# Fitting a helical minibinder to the tRNA nuclease CdiA-2

How does a small helical protein grip a surface where aromatic rings, charged side chains and exposed loop backbone lie side by side? It has to cover the greasy parts while giving polar groups a replacement for the water they lose. That is the problem posed by this site on CdiA-2, a tRNA nuclease from Burkholderiaceae.

Here is our target: MLSTQAQDLVSAYLNAGVSLADANKFAAGLIQTGTTLPSRLAVNGDTELIKVVPRGMFNGDVVTPYSPYFVTRAEFDALAKLPTEQIAAKLGLPAEQAIRGAQMGFDVYSMKPLPGVEPKVFTSQVAPIQQGTYSAPGGAQQVLVPSRNQWTDPNANKIGEIKGIR

And here is the starting binder, 85 residues long: MSRRRRAVSRFVSLGIDNKALFELATELTWALFSYENGRLSKRRFKAFVRYLIEELEILLEYAKEQGDEDLIEKVLEALEIVRGA

Structure prediction before any mutation:
Amino acid sequence: MLSTQAQDLVSAYLNAGVSLADANKFAAGLIQTGTTLPSRLAVNGDTELIKVVPRGMFNGDVVTPYSPYFVTRAEFDALAKLPTEQIAAKLGLPAEQAIRGAQMGFDVYSMKPLPGVEPKVFTSQVAPIQQGTYSAPGGAQQVLVPSRNQWTDPNANKIGEIKGIR
Amino acid sequence: MSRRRRAVSRFVSLGIDNKALFELATELTWALFSYENGRLSKRRFKAFVRYLIEELEILLEYAKEQGDEDLIEKVLEALEIVRGA
Repeated sequence: MLSTQAQDLVSAYLNAGVSLADANKFAAGLIQTGTTLPSRLAVNGDTELIKVVPRGMFNGDVVTPYSPYFVTRAEFDALAKLPTEQIAAKLGLPAEQAIRGAQMGFDVYSMKPLPGVEPKVFTSQVAPIQQGTYSAPGGAQQVLVPSRNQWTDPNANKIGEIKGIR
Repeated sequence: MSRRRRAVSRFVSLGIDNKALFELATELTWALFSYENGRLSKRRFKAFVRYLIEELEILLEYAKEQGDEDLIEKVLEALEIVRGA
């Protein structure tokens, strides 16, 4: 039997139109990205979620708003005080993204709930990552967003940049 | 189940145990749903697919540099899925 948190996450994917088989896979994968089980985060009309993207990942028509990983404004403010290597490490970014973000910096986007909805989102603490010789501790408080249908488009709202070390 | 949705499901299965691949699988899934629901134009969906191939190629080079044979195999399979769909 799945935990209540896991069942709630699967349900969020089902409501977004994902098949049961894929919803189970997505939930399992998202649970593995954190050291804590995902728990619901309360959302209201003032909630702002921030997406931190290594600079230069997009050079044309699409920054992908579709990955599930965001942070709150408060968590972003804390992360933004850190050197870019530490930002990437706390966010548990895959090695190639972490190297890029450390060197080139980050672009910062935001999204807010559409009027009149209460989207289901979840929070967990980012797990450590190991990729070959690269490792990072994680530890940031991430917000997992199973469906973007109830949010504004983050691509339409770039709010800043973080300079890289280079 | 459409051919594209089956291809996406195969991609997701490859990525369960690898965060970089899982992240890309999640992105592909929601881009496809957005395209099917009329929220993403055909032009922008094609642009997303080009981006995805580029990111997979970057990941492949990293995997080769690290000698990560399991990741190399999975990324090559993901590329076949994306290019064949």

Each variant is built on the best design so far, the working design, and compared with it. However plausible they look, the structures and binding effects are all computed predictions, never measurements.

## Y62→M

We begin on the binder's third helix with Y62→M, and the predicted outcome is a decline in binding. Tyrosine rests against target A95 and hydrogen-bonds to the backbone of target Q131. Methionine only grazes target E96 and Q131, so the loss of the ring and its hydroxyl probably explains the result. We keep tyrosine.

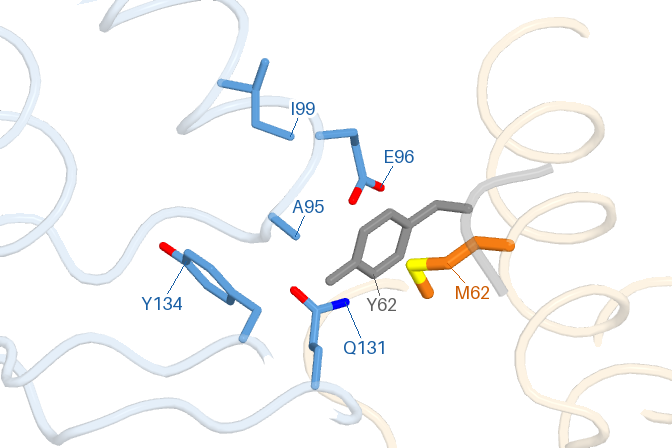
Y62→M near target A95, E96 and Q131, with the old side chain gray, the new one orange and target residues blue. Only one of the repeated predictions is pictured each time, with dashes for its possible hydrogen bonds; the text follows the consensus of the predictions, so the two can differ.

## E55→G

The E55→G variant, on the same helix, loses predicted affinity. Glutamate forms a salt bridge with target R100, which glycine cannot replace, and binder R44 and F48 also lose contacts. Glycine's flexibility may loosen the helix as well.

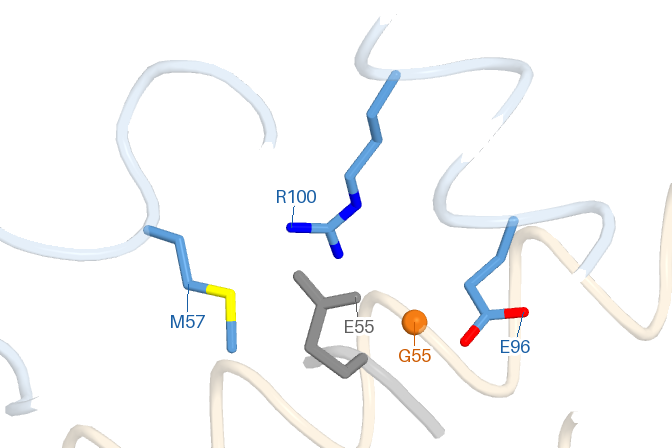
E55→G beside target M57, E96 and R100.

## F48→S and E55→D

Set F48→S with E55→D against the working design, and modelled binding is far inferior. Beforehand, these third-helix residues meet target T64 and R100, respectively. Afterwards, the binder cannot be placed reliably, so we have no new contacts to read. Removing a ring and shortening an acid could both hurt, but we cannot separate them.

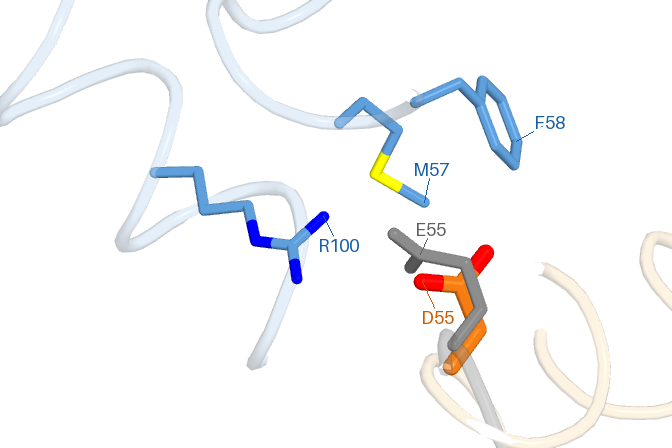
E55→D with target M57, F58 and R100.

## Y51→W

Think of Y51→W as a predicted upgrade to binding. On the third helix, tyrosine leans on target T64. Tryptophan instead lies against target M57, F58 and V63 and hydrogen-bonds to the M57 backbone. Its broad ring and NH donor seem to suit a greasy loop with an available carbonyl. Binder E27 also gains contacts, while R44 and F48 lose some. We carry W51 forward.

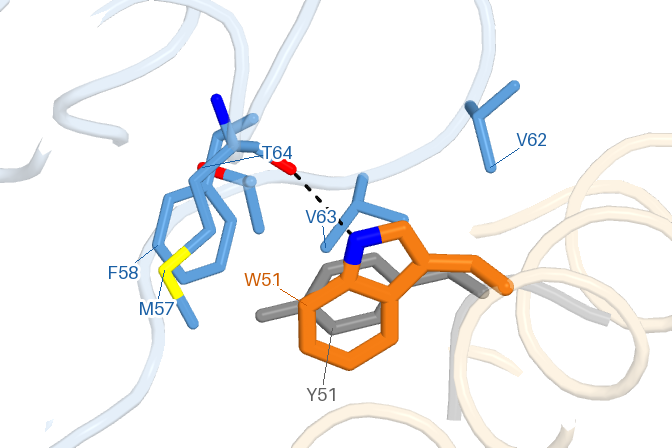
Y51→W among target M57, F58, V63 and T64.

## R39→S

For R39→S, in a binder loop, computed affinity is similar to the working design's. Arginine only brushes target N149 here, and serine makes no lasting contact, so there is apparently little to lose. Arginine stays.

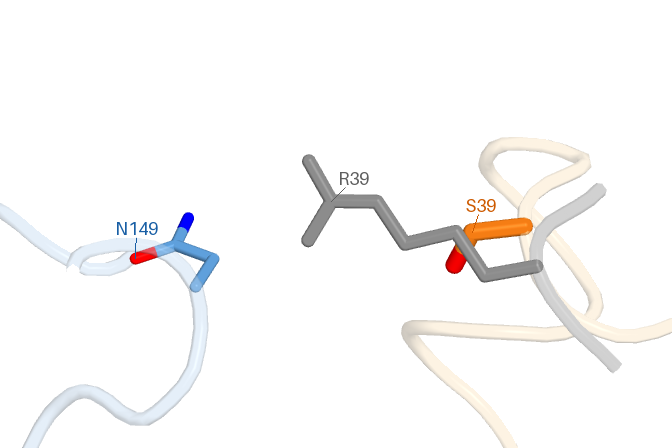
R39→S near target N149.

## S9→D and E55→R

Now we make S9→D and E55→R together, and the expected outcome is weaker binding. On the first helix, serine's hydrogen bond to target D22 gives way to an acid beside an acid, despite a new salt bridge to target K25. Binder R55 meets target F58 but gives up the bridge to R100, and the whole binder shifts. Either charge mismatch could contribute.

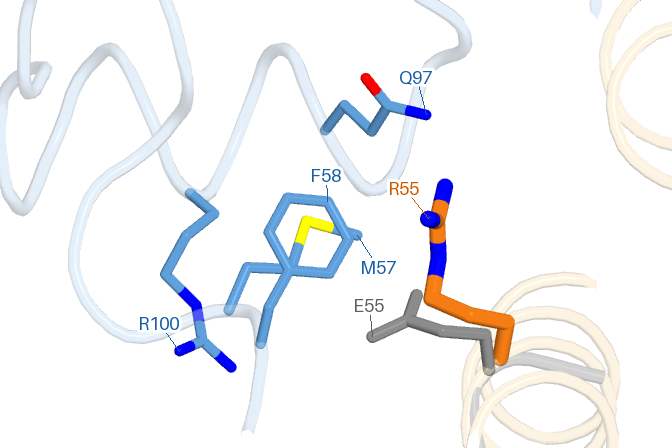
E55→R beside target M57, F58 and R100.

## W30→F and E65→S

The variant with W30→F and E65→S gains predicted affinity. On the second helix, tryptophan touches target A16, Y66 and the loop from P146 to R148. Phenylalanine settles against target Y13, A16 and V18, a hydrophobic patch that may suit the smaller ring. Binder position 65 has no persistent target contact before or after, but neither change is tested alone, so the credit belongs to the pair. Both go forward.

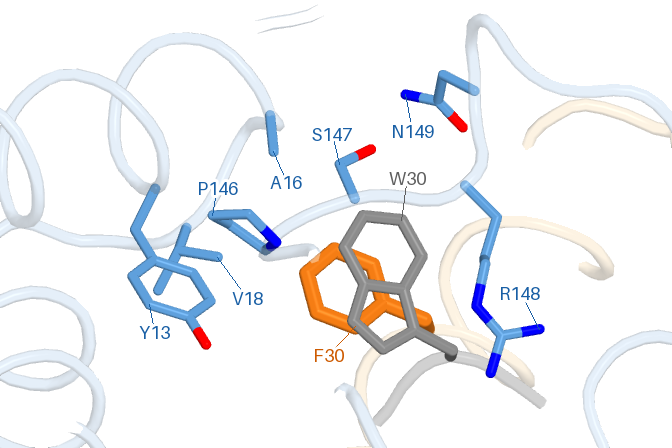
W30→F among target Y13, A16, V18 and P146.

## A25→L

Compared with the working design, A25→L is predicted to bind less well. This second-helix alanine scarcely reaches target F26, whereas leucine presses against it. Meanwhile, binder K19 loses target T33 and P94. Perhaps the added bulk disturbs how the helix sits.

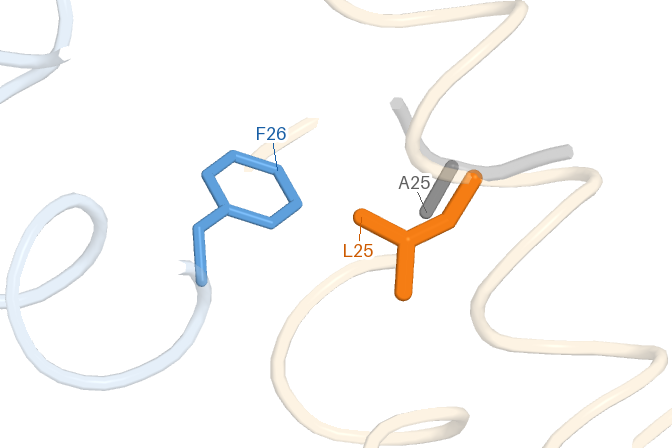
A25→L next to target F26.

## S9→Y

S9→Y amounts to a downgrade in modelled binding. Tyrosine trades serine's hydrogen bond to target D22 for packing and a hydrogen bond with target K25, while binder K19, E23 and F30 lose contacts. A small, neutral donor seems the better match beside that target acid.

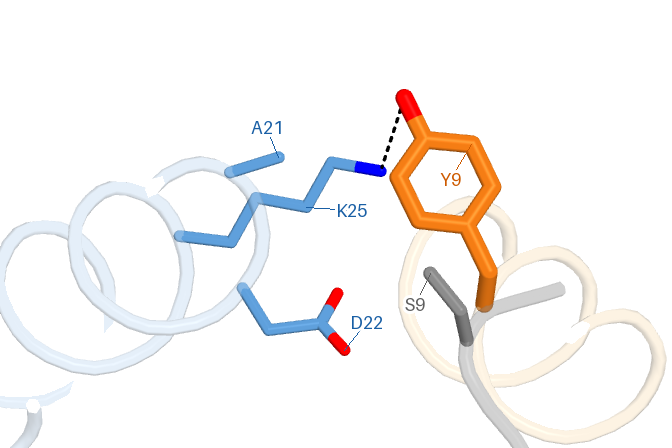
S9→Y near target A21, D22 and K25.

## R39→Y

With R39→Y, computed affinity is lower. In the current working design, this loop arginine hydrogen-bonds to target N149, and tyrosine finds no steady partner. Yet serine is tolerated in the earlier background without any partner, so the missing bond does not fully explain the decline.

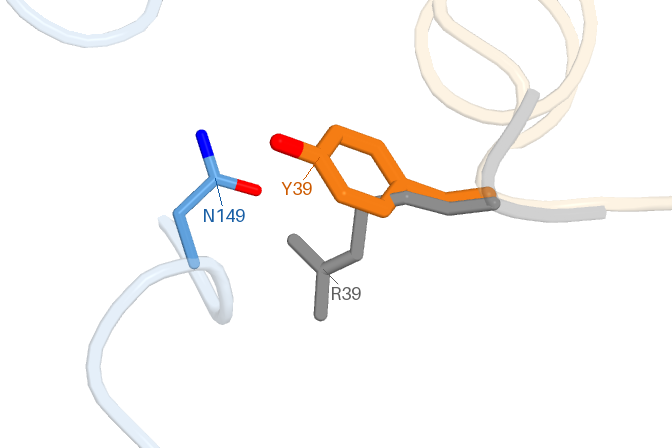
R39→Y near target N149.

## T29→S

Back on the second helix, we make T29→S, and the prediction is a decline in binding. Both residues touch target F26, but serine lacks threonine's methyl group and may fit less snugly. Contacts also rearrange around binder K19, T26, F30 and F33, leaving the cause uncertain.

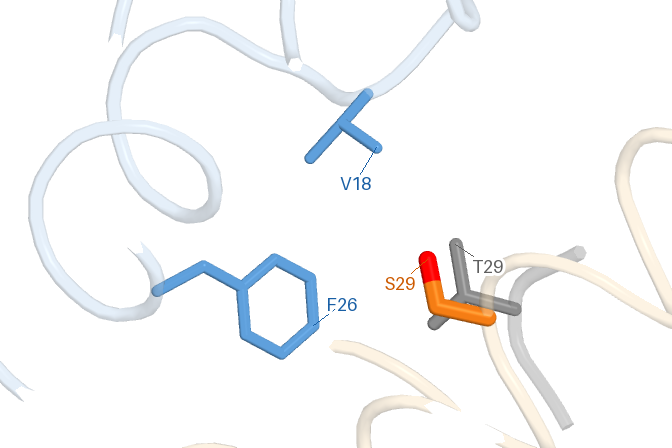
T29→S beside target V18 and F26.

## F30→I

The F30→I variant is expected to lose affinity. Phenylalanine reaches target Y13, A16 and V18, while isoleucine leaves that patch for target Y66. Both side chains are hydrophobic, which suggests that the flat ring's shape and reach matter. We keep phenylalanine.

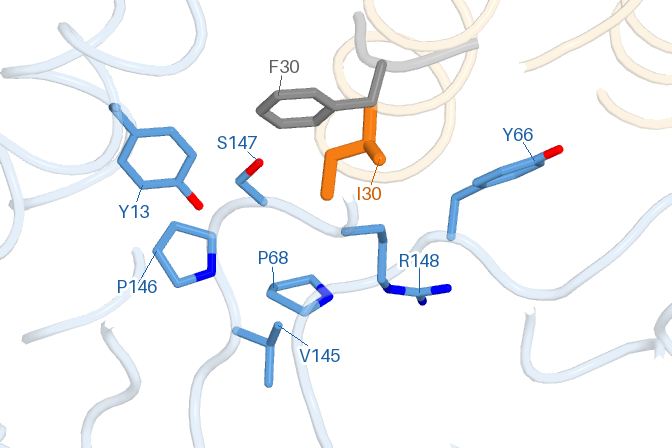
F30→I among target Y13, Y66 and P146.

## T26→H

Set T26→H against the working design, and its predicted binding is far superior. From the second helix, threonine hardly reaches target F26 and P68. Histidine nestles against both and against target Y13, hydrogen-bonding to Y13 and to the backbone of target Y66.

Why might that help so much? Histidine offers a flat face for packing and nitrogens on its edge, so it can plausibly fill an aromatic recess while satisfying the polar groups it covers. H26 joins the working design.

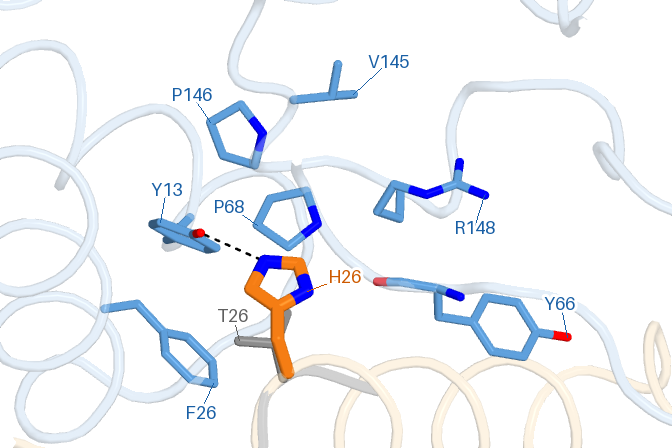
T26→H among target Y13, F26, Y66 and P68.

## I58→R

Think of I58→R as neutral for predicted binding. This third-helix position lies against target E96 either way. Arginine adds contact with target R100 but brings like charges together, and binder F30 and R39 lose contacts. Gains and costs may cancel. Isoleucine stays.

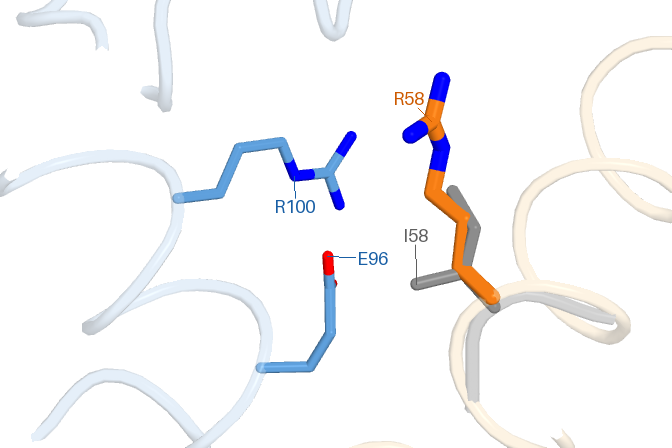
I58→R beside target E96 and R100.

## Y62→W and Q66→E

For Y62→W with Q66→E, late in the third helix, computed affinity is similar. Tryptophan gives up tyrosine's bond to the target Q131 backbone, but keeps target A95 and adds I99 and Y134, perhaps in compensation. Glutamate preserves glutamine's hydrogen bonding to target T133. Neither change is kept.

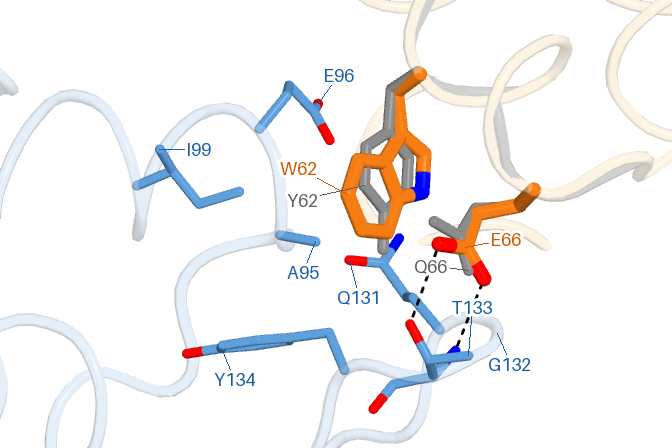
Y62→W and Q66→E near target A95, I99, Q131, T133 and Y134.

## V12→I and I58→R

We pair V12→I with I58→R, and modelled binding is essentially unchanged. On the first helix, isoleucine touches target D22, K25 and F26, just as valine does, so its extra carbon finds no new partner. Binder R58 again lies by target E96 and the like-charged R100. The working design stands.

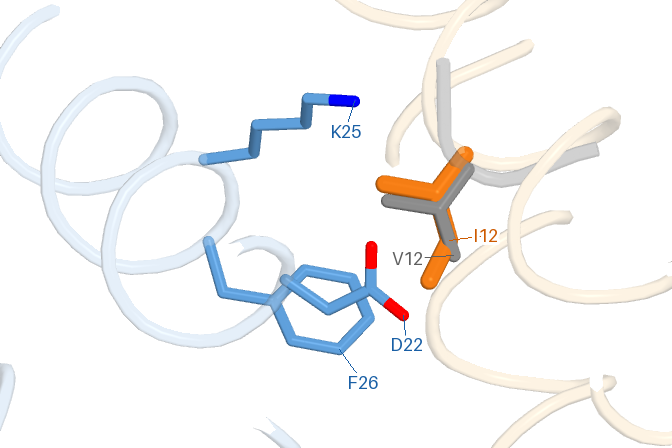
V12→I against target D22, K25 and F26.

## E27→V

The E27→V variant roughly keeps its predicted affinity. This second-helix glutamate touches target F58 and P65 through S67, hydrogen-bonding to the backbone there. Valine retains only packing with target Y66 and S67. New contacts from binder K19, S34 and F48 may make up the difference. We keep glutamate.

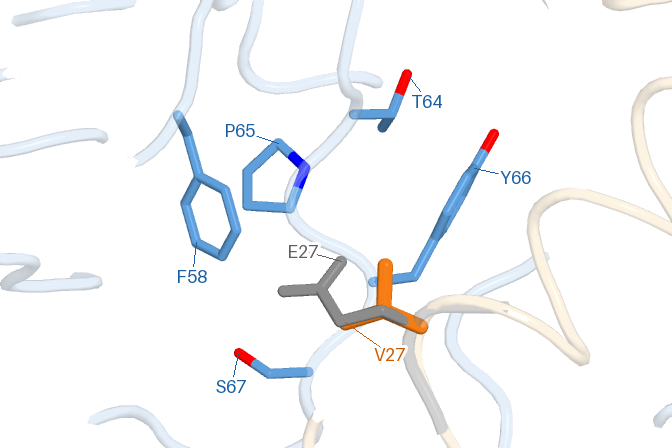
E27→V beside target F58, P65, Y66 and S67.

## What this target wants from a binder

The best design overall carries T26→H, W30→F, Y51→W and E65→S. It is predicted to bind far better than the start, with a confidently modelled interface.

Here is its sequence: MSRRRRAVSRFVSLGIDNKALFELAHELTFALFSYENGRLSKRRFKAFVRWLIEELEILLEYAKSQGDEDLIEKVLEALEIVRGA

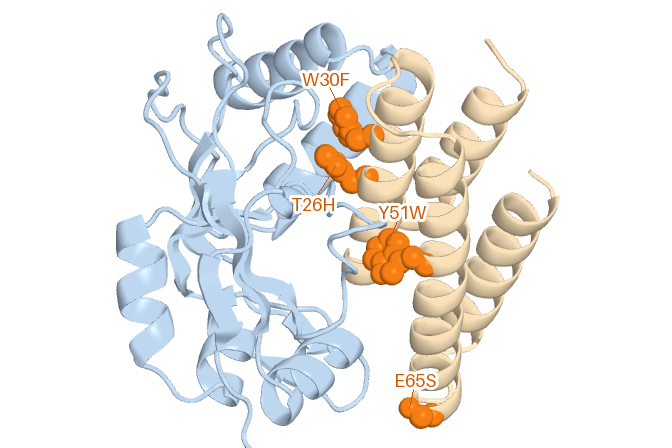
The final complex, with the target pale blue, the binder pale orange and side chains that differ from the start as orange spheres.

The predictions favor rings matched to their surroundings. The clearest is histidine at binder position 26, which combines packing and hydrogen bonding around target Y13, F26, Y66 and P68. Binder W51 does a similar job along target M57, F58 and V63. Binder F30, which arrives alongside S65, covers target Y13, A16 and V18, and an aromatic residue at binder position 62 covers target A95.

Around those rings, the predictions favor keeping binder E55 opposite target R100, binder S9 beside target D22, and binder A25 and T29 by target F26. Binder positions 12, 27, 58 and 66 tolerate the changes tried without clear gain, and position 39 accepts serine but not tyrosine.

They argue against removing or reversing the charge at binder position 55, putting an acid or a large ring at 9, adding bulk at 25, trimming 29, and replacing the rings at 30 or 62 with aliphatic chains. Extra size appears to pay best where it brings both close packing and a well-placed hydrogen bond.